# Reshaping a nanobody against a Trueperella hydrolase

The surface this nanobody covers is a patchwork of loops and helical stretches, with a tryptophan, several acidic side chains and exposed backbone. It belongs to an MBL fold metallo-hydrolase from Trueperella pecoris. Nothing here was measured: the structures were predicted, and each outcome reflects how a model rated the interface.

Target sequence: MYGIGVYVVGPWQANCYVLSATGSVIIDPGAEPEVLLKALGGRNLEGILLTHCHSDHIGAVNELVAATGAPVYIGLHDAEGARDPRLSGFFEEGSSYAVNDFAAEWGDGHVFDWTGGTLEVIATPGHTPGSVCFLDRKNSVIYTGDTLFADGIGSTQYARASRTDLVKSLKKLGALPEELRILPGHGMSSTLRIEKLRNPYLI

Starting nanobody: QVQLVETGGGLVQPGGSLRLSCTASGFEFRLNDMTWYRQAPGKQRELVAVIFSFGGSTNYTDSVRGRFTISRDNTKNMVYLQMNSLKPEDTAVYYCNVKGSSSWGQGTQVTVSS

The two are predicted to dock like this:
Amino acid sequence: MYGIGVYVVGPWQANCYVLSATGSVIIDPGAEPEVLLKALGGRNLEGILLTHCHSDHIGAVNELVAATGAPVYIGLHDAEGARDPRLSGFFEEGSSYAVNDFAAEWGDGHVFDWTGGTLEVIATPGHTPGSVCFLDRKNSVIYTGDTLFADGIGSTQYARASRTDLVKSLKKLGALPEELRILPGHGMSSTLRIEKLRNPYLI
Amino acid sequence: QVQLVETGGGLVQPGGSLRLSCTASGFEFRLNDMTWYRQAPGKQRELVAVIFSFGGSTNYTDSVRGRFTISRDNTKNMVYLQMNSLKPEDTAVYYCNVKGSSSWGQGTQVTVSS
């Protein structure tokens, strides 16, 4: 199994996951690019994977790309949000930061292979239109971004959010193997078993 | 629709304390990160504190860390800001908000002056 480093970054305390094998993958590099570059330890950065377009999950992408040349991937309907500071939330933070260039925009069911294994894309719209989870089926891990948290779910107070879509997406996640370890965009890890027993929004 | 009502501001001497309250409605309060911002005359609104929906974790801007405490009561849909050791530079209109919303309340004026 590859190593998983969890880095809580930026003022919004988003979880950035640094996956390490022969090469590395970064999920949701929200801030502190110098810390994240050090965490790579000289490994080739094989991909920057974004669960969604919000500022606290994308805010170090450009710096990582400048330093590494790594390809950036996002869910199909969130590229627009990442390019527009008003949609990502950077504008309200007084910033014009945007992520404009993507190697691909992924739909539901896409499979990403890297030196540490395979991640499957699960489209889970609701928090944002292009929200995705990354499923590592072999190692029983799912990176849920801001769709599912320990004892909570993603906010739908954002302009393009949809509670209806989020409810459908949560039903989709609830059908997955219960042993899955949930690695969310914020807060503590959990398991799908625990969340199906205790999370009011999955019961 | 999101509605936010801030109270508890006032005039206080340097070194004094105030406790701000925010009543929130129109959304599922428990699921949302709650924030305090402030805006001094002629300046942009700045984040002061956040209390997250996950685990009650908090964060603060550096200038208030150790002096201000954000808290929430999910049963009353309320957010609080305890402000201790107040300084003249804390003078501003204070706003609570829910992260992601563009709706703002009227705010509450805090003035720190001898």

Numbering runs sequentially along each chain, not by an antibody scheme. Every swap was in the nanobody, and each mutant was built from and compared with the best design so far.

## Asn32 to Gln, Phe54 to Lys

Swapping Asn32 to Gln in CDR1 and Phe54 to Lys in CDR2 greatly reduced predicted binding. Gln32 kept the hydrogen bond to target Ser155, while Lys54 only grazed target Ala150. Nanobody Arg30 lost its bond to the backbone of target Asp151, though that hardly explains so large a drop.

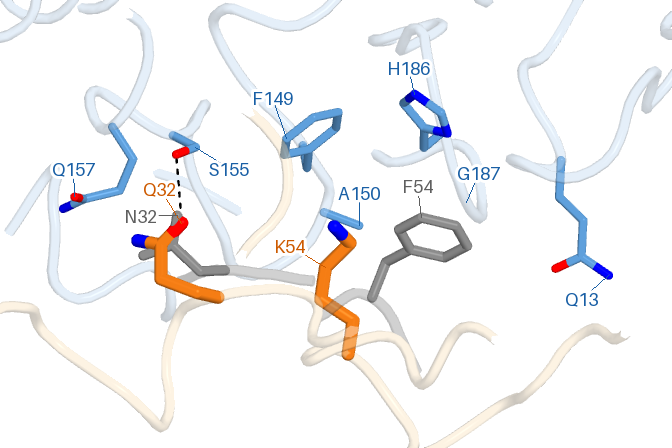
Phe54 to Lys and Asn32 to Gln near target Ala150 and Ser155, with old side chains gray, new ones orange and target residues blue. Each close-up shows one of several predicted models, with close polar atoms joined by dashes; the discussion ignores those that don't recur across predictions.

## Phe54 to Lys, Gly100 to Phe, Ser102 to Gly

Combining Phe54 to Lys with two CDR3 swaps, Gly100 to Phe and Ser102 to Gly, came out behind in the prediction. The new ring settled against target His54, Gly89 and Tyr158. But nanobody Arg30 lost both its salt bridge and its hydrogen bond to target Asp151, perhaps outweighing that gain.

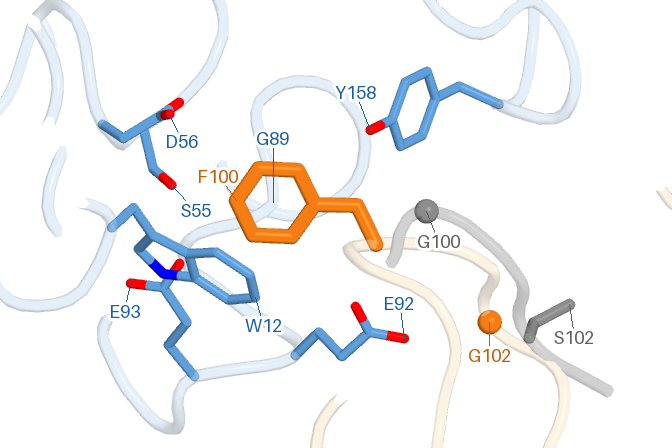
Gly100 to Phe and Ser102 to Gly, with target Gly89, Glu92 and Tyr158.

## Arg30 to Ser, Gly100 to Phe

Arg30 to Ser in CDR1, paired with Gly100 to Phe, was expected to hurt. Phe100 found much the same niche, but the short, neutral serine could not replace arginine's links to target Asp151. The starting design remained the best so far.

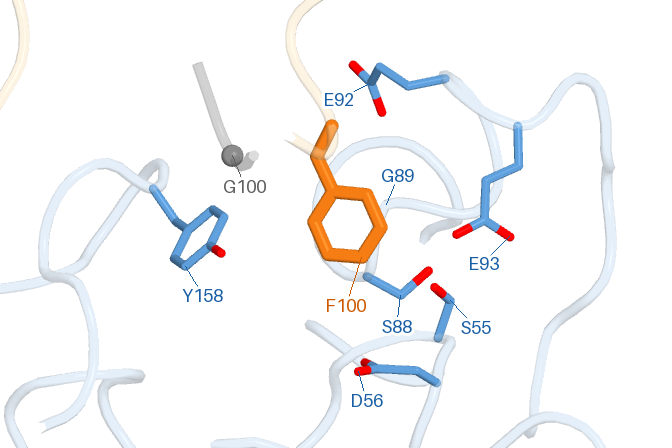
Gly100 to Phe, with target Gly89, Glu93 and Tyr158.

## Lys99 to Arg, Ser102 to Gly

Predicted binding improved with Lys99 to Arg and Ser102 to Gly, both in CDR3. Lysine had rested on target Trp12 and paired with Asp56. Arginine, whose broad charged tip can bridge carboxylates, did the same and also reached target Glu93. Gly102 merely brushed target Glu92. Both swaps were carried forward.

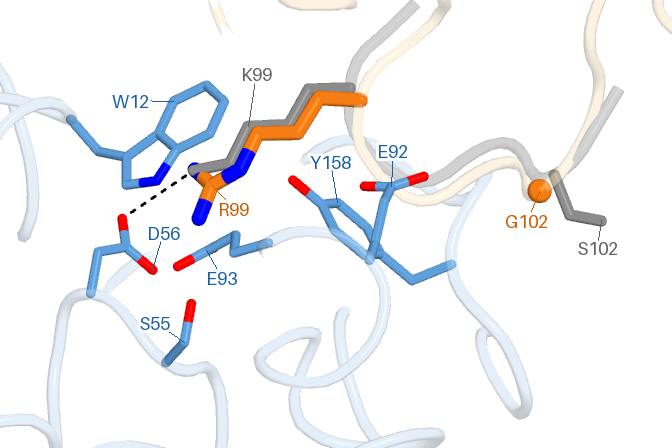
Lys99 to Arg and Ser102 to Gly, with target Trp12, Asp56 and Glu93.

## Phe54 to Lys, Gly100 to Phe

On this new background, Phe54 to Lys and Gly100 to Phe came out ahead in the prediction, and both were kept. Where Phe54 had lain against target His186 and Gly187, Lys54 formed a salt bridge with Asp151, which nanobody Arg30 gave up. Phe100 filled the space by target His54, Gly89 and Tyr158, and framework residues Tyr37 and Arg45 engaged target Glu93 and Glu92.

This mutant differed from the second only in having arginine at 99, so that residue tipped the combination from loss to gain.

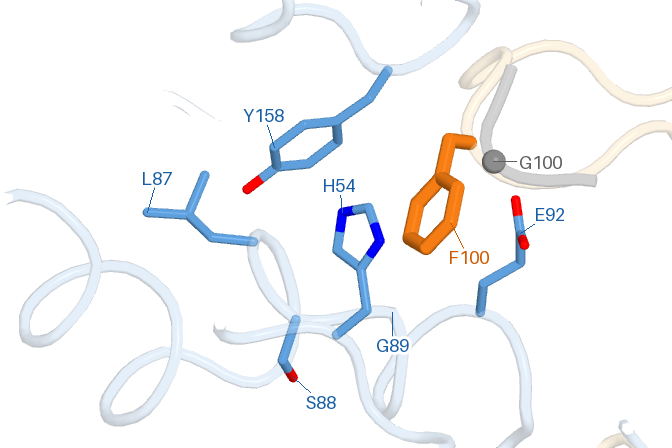
Gly100 to Phe, with target His54, Gly89 and Tyr158.

## Phe27 to Tyr, Asp33 to Val, Asn59 to Asp

Phe27 to Tyr and Asp33 to Val in CDR1, plus Asn59 to Asp in CDR2, fell far behind in the prediction. Tyr27 and Val33 made closer contact with target Gln157 and Trp12, respectively. However, aspartate cannot donate a side-chain hydrogen bond as asparagine does, and the bond to the backbone of target Pro11 vanished, a plausible part of the cost.

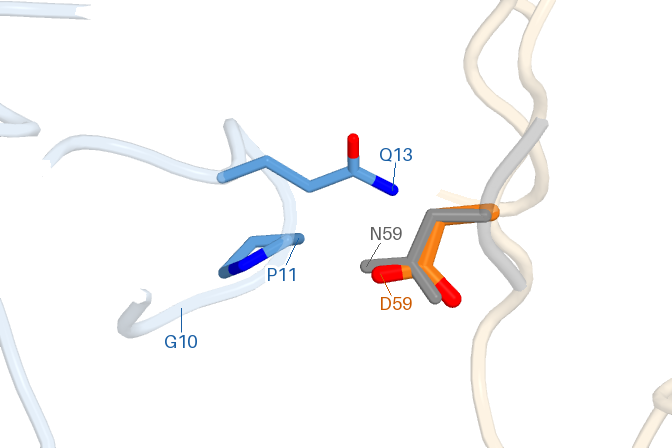
Asn59 to Asp, with target Gly10, Pro11 and Gln13.

## Arg99 to Gly, Phe100 to Gly

Swapping both Arg99 and Phe100 to Gly was expected to hurt badly. The model could no longer place the nanobody reliably. CDR3 had lost the charge that paired with target Asp56 and Glu93 and the ring beside Tyr158, and had probably become floppier too.

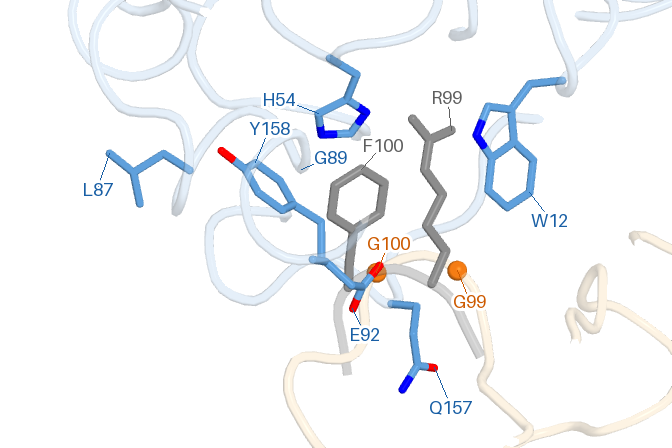
Arg99 to Gly and Phe100 to Gly, laid onto the earlier design's pose near target Trp12, His54 and Tyr158.

## Phe52 to Asn, Phe100 to Met

Predicted binding was sharply reduced by Phe52 to Asn in CDR2 together with Phe100 to Met. Methionine preserved the contacts Phe100 had made, whereas the small, polar Asn52 lost touch with target Trp12 and Gln13. That makes position 52 the likelier culprit, although nanobody Tyr37, Arg45 and Asn97 also lost contacts with the target's Glu92 and Glu93.

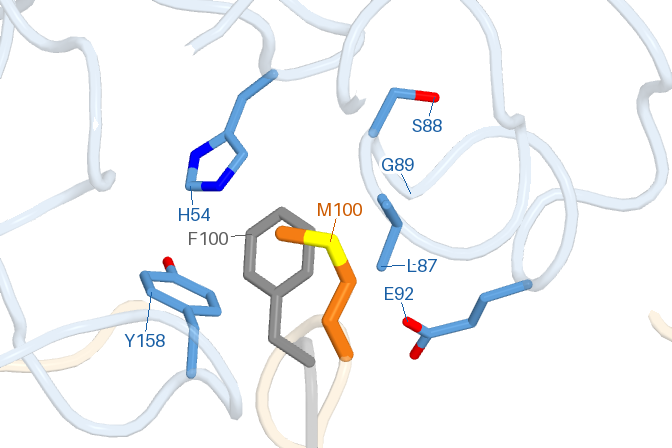
Phe100 to Met, with target His54, Ser88, Gly89 and Tyr158.

## Asp33 to Met, Ser101 to Thr

With Asp33 to Met and, in CDR3, Ser101 to Thr, the mutant came out behind in the prediction. Met33 leaned on target Trp12, which aspartate had only skimmed, and Thr101 stayed peripheral. Framework contacts with target Glu92 and Glu93 were lost while CDR1 gained others, suggesting an unfavorable shift in pose.

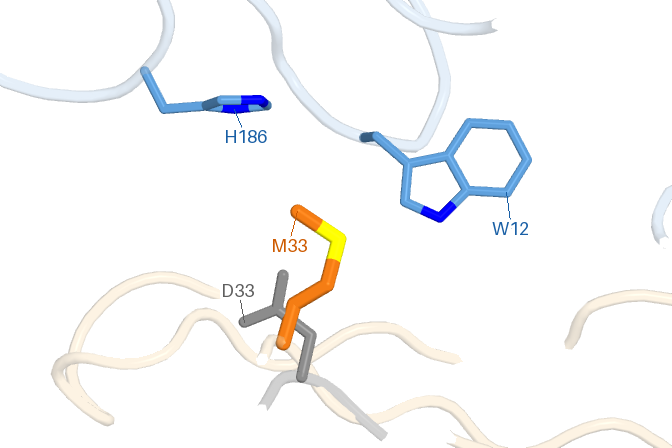
Asp33 to Met, with target Trp12 and His186.

## Phe52 to Gln, Ser101 to Gly

Phe52 to Gln with Ser101 to Gly reduced predicted binding. Glutamine hydrogen-bonded to the backbone of target Trp12 but gave up the ring's packing against Trp12 and Gln13, apparently a poor trade. Position 101 remained marginal, and nanobody Lys54 lost its backbone bond to target Asp151.

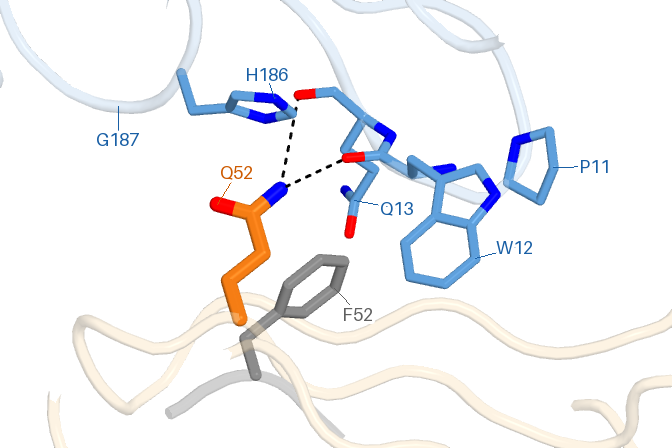
Phe52 to Gln, with target Pro11, Trp12 and Gln13.

## Phe52 to Leu, Asn59 to Ala

The CDR2 pair Phe52 to Leu and Asn59 to Ala was also expected to hurt. Leucine still covered target Trp12 and Gln13, though without a flat aromatic face. Alanine touched target Pro11 but could not hydrogen-bond to its backbone. Either change could be responsible.

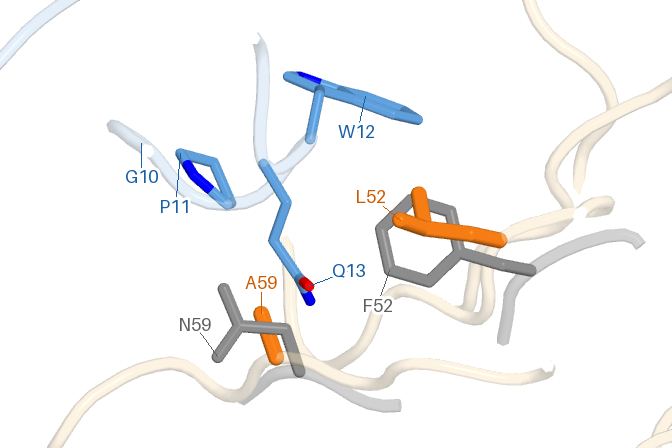
Phe52 to Leu and Asn59 to Ala, with target Pro11, Trp12 and Gln13.

## Lys54 to Gln, Ser101 to Asp, Gly102 to Pro

Predicted binding dropped with Lys54 to Gln, Ser101 to Asp and Gly102 to Pro. Neutral Gln54 abandoned target Asp151 for Phe149, and the rigid Pro102 made no lasting contact. Asp101 gained a hydrogen bond to target Gln157, seemingly too little to offset the lost salt bridge and several lost framework contacts.

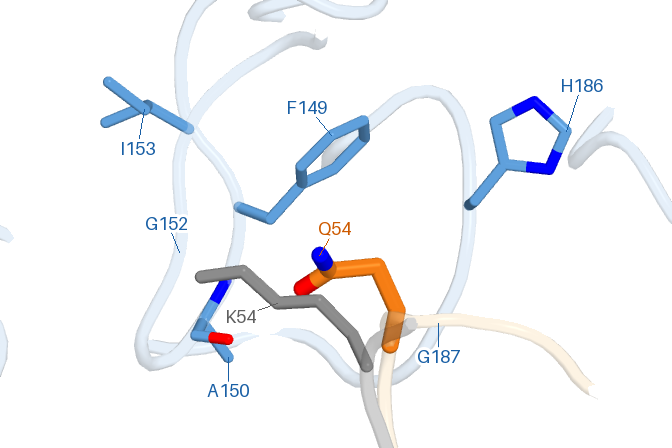
Lys54 to Gln, with the old binder laid onto the new pose near target Phe149, Ala150 and Gly152.

## Leu31 to Met, Asn59 to Leu, Arg99 to Phe

Leu31 to Met in CDR1, Asn59 to Leu and Arg99 to Phe left the mutant far behind in the prediction, with no dependable docking arrangement. Leu31 had been peripheral, so the likelier causes were losing the hydrogen-bond donor at 59 and putting an uncharged ring where arginine had met target Asp56 and Glu93.

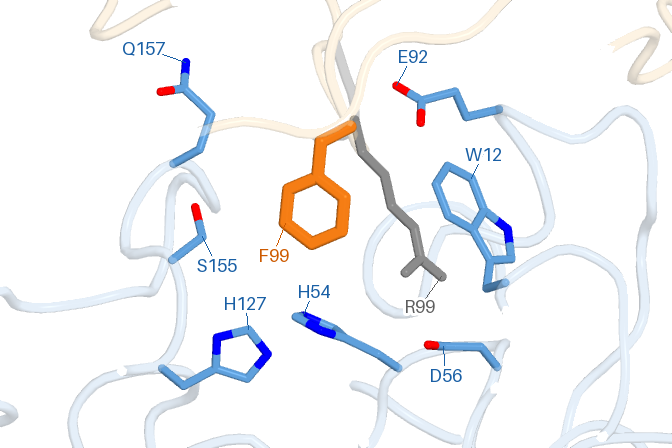
Arg99 to Phe, laid onto the earlier design's pose near target Trp12, Asp56 and Glu92.

## Arg30 to Ser, Asn32 to Gln, Asn59 to Thr

Arg30 to Ser, Asn32 to Gln and Asn59 to Thr together improved predicted binding, and all were carried forward. Arg30 no longer had a steady partner, so removing it probably cost little this time. The longer Gln32 hydrogen-bonded to target Gln157 as well as Ser155, unlike in the first mutant. Threonine, offering a hydroxyl and a methyl, kept the bond to target Pro11 while nestling against Pro11 and Gln13. No single swap can be given the credit.

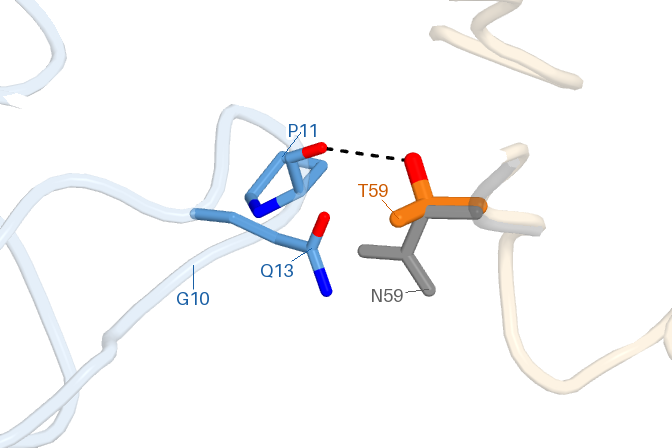
Asn59 to Thr, with target Gly10, Pro11 and Gln13.

## Phe27 to Asn, Glu28 to Asn, Thr59 to Ala

Phe27 to Asn and Glu28 to Asn in CDR1, with Thr59 to Ala, were expected to hurt considerably. Asn27 drifted out of contact, while Asn28 still bonded to target Gln157. Ala59 lost both the hydrogen bond and the packing at target Pro11, and nanobody Phe52 slipped off target Gln13, suggesting a loosened CDR2.

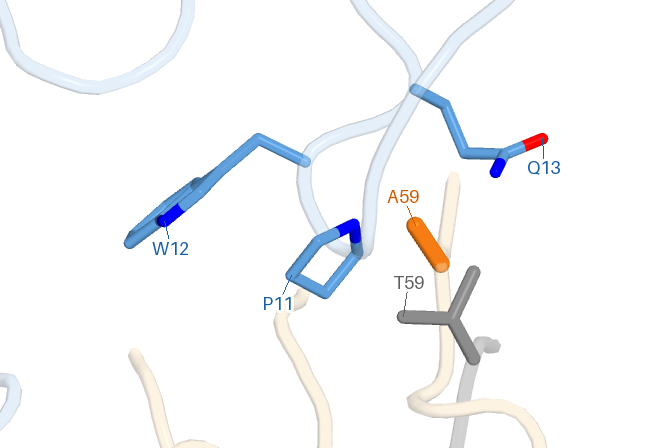
Thr59 to Ala, with target Pro11, Trp12 and Gln13.

## What this target wants

The best design overall carried Ser30, Gln32, Lys54, Thr59, Arg99, Phe100 and Gly102. It came out far ahead of the start in the prediction, with a confidently modelled interface.

Final nanobody: QVQLVETGGGLVQPGGSLRLSCTASGFEFSLQDMTWYRQAPGKQRELVAVIFSKGGSTTYTDSVRGRFTISRDNTKNMVYLQMNSLKPEDTAVYYCNVRFSGSWGQGTQVTVSS

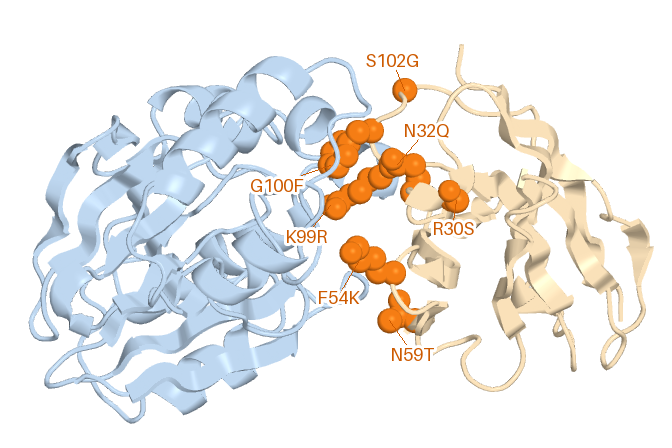
The final complex, with the target pale blue, the nanobody pale orange and side chains that differ from the start as orange spheres.

In CDR3, the predictions favor arginine at 99, lying on target Trp12 and bridging Asp56 and Glu93. With it in place, they favor a bulky hydrophobic residue such as Phe100 against target His54, Ser88, Gly89 and Tyr158, and Lys54 in CDR2 reaching target Asp151. They also favor phenylalanine at 52 over target Trp12 and Gln13, and a compact hydrogen-bond donor at 59 for the Pro11 backbone. Gln32 suited target Ser155 and Gln157 in the final context, while framework Tyr37, Arg45 and Trp104 lined Glu92 and Glu93.

The predictions argue against removing the charge at 99, replacing the ring at 52, or losing the donor at 59. Extra hydrophobic contact from position 33 brought no net gain. Because swaps always came in groups, most of these preferences remain inferences, and several depended on the residues around them.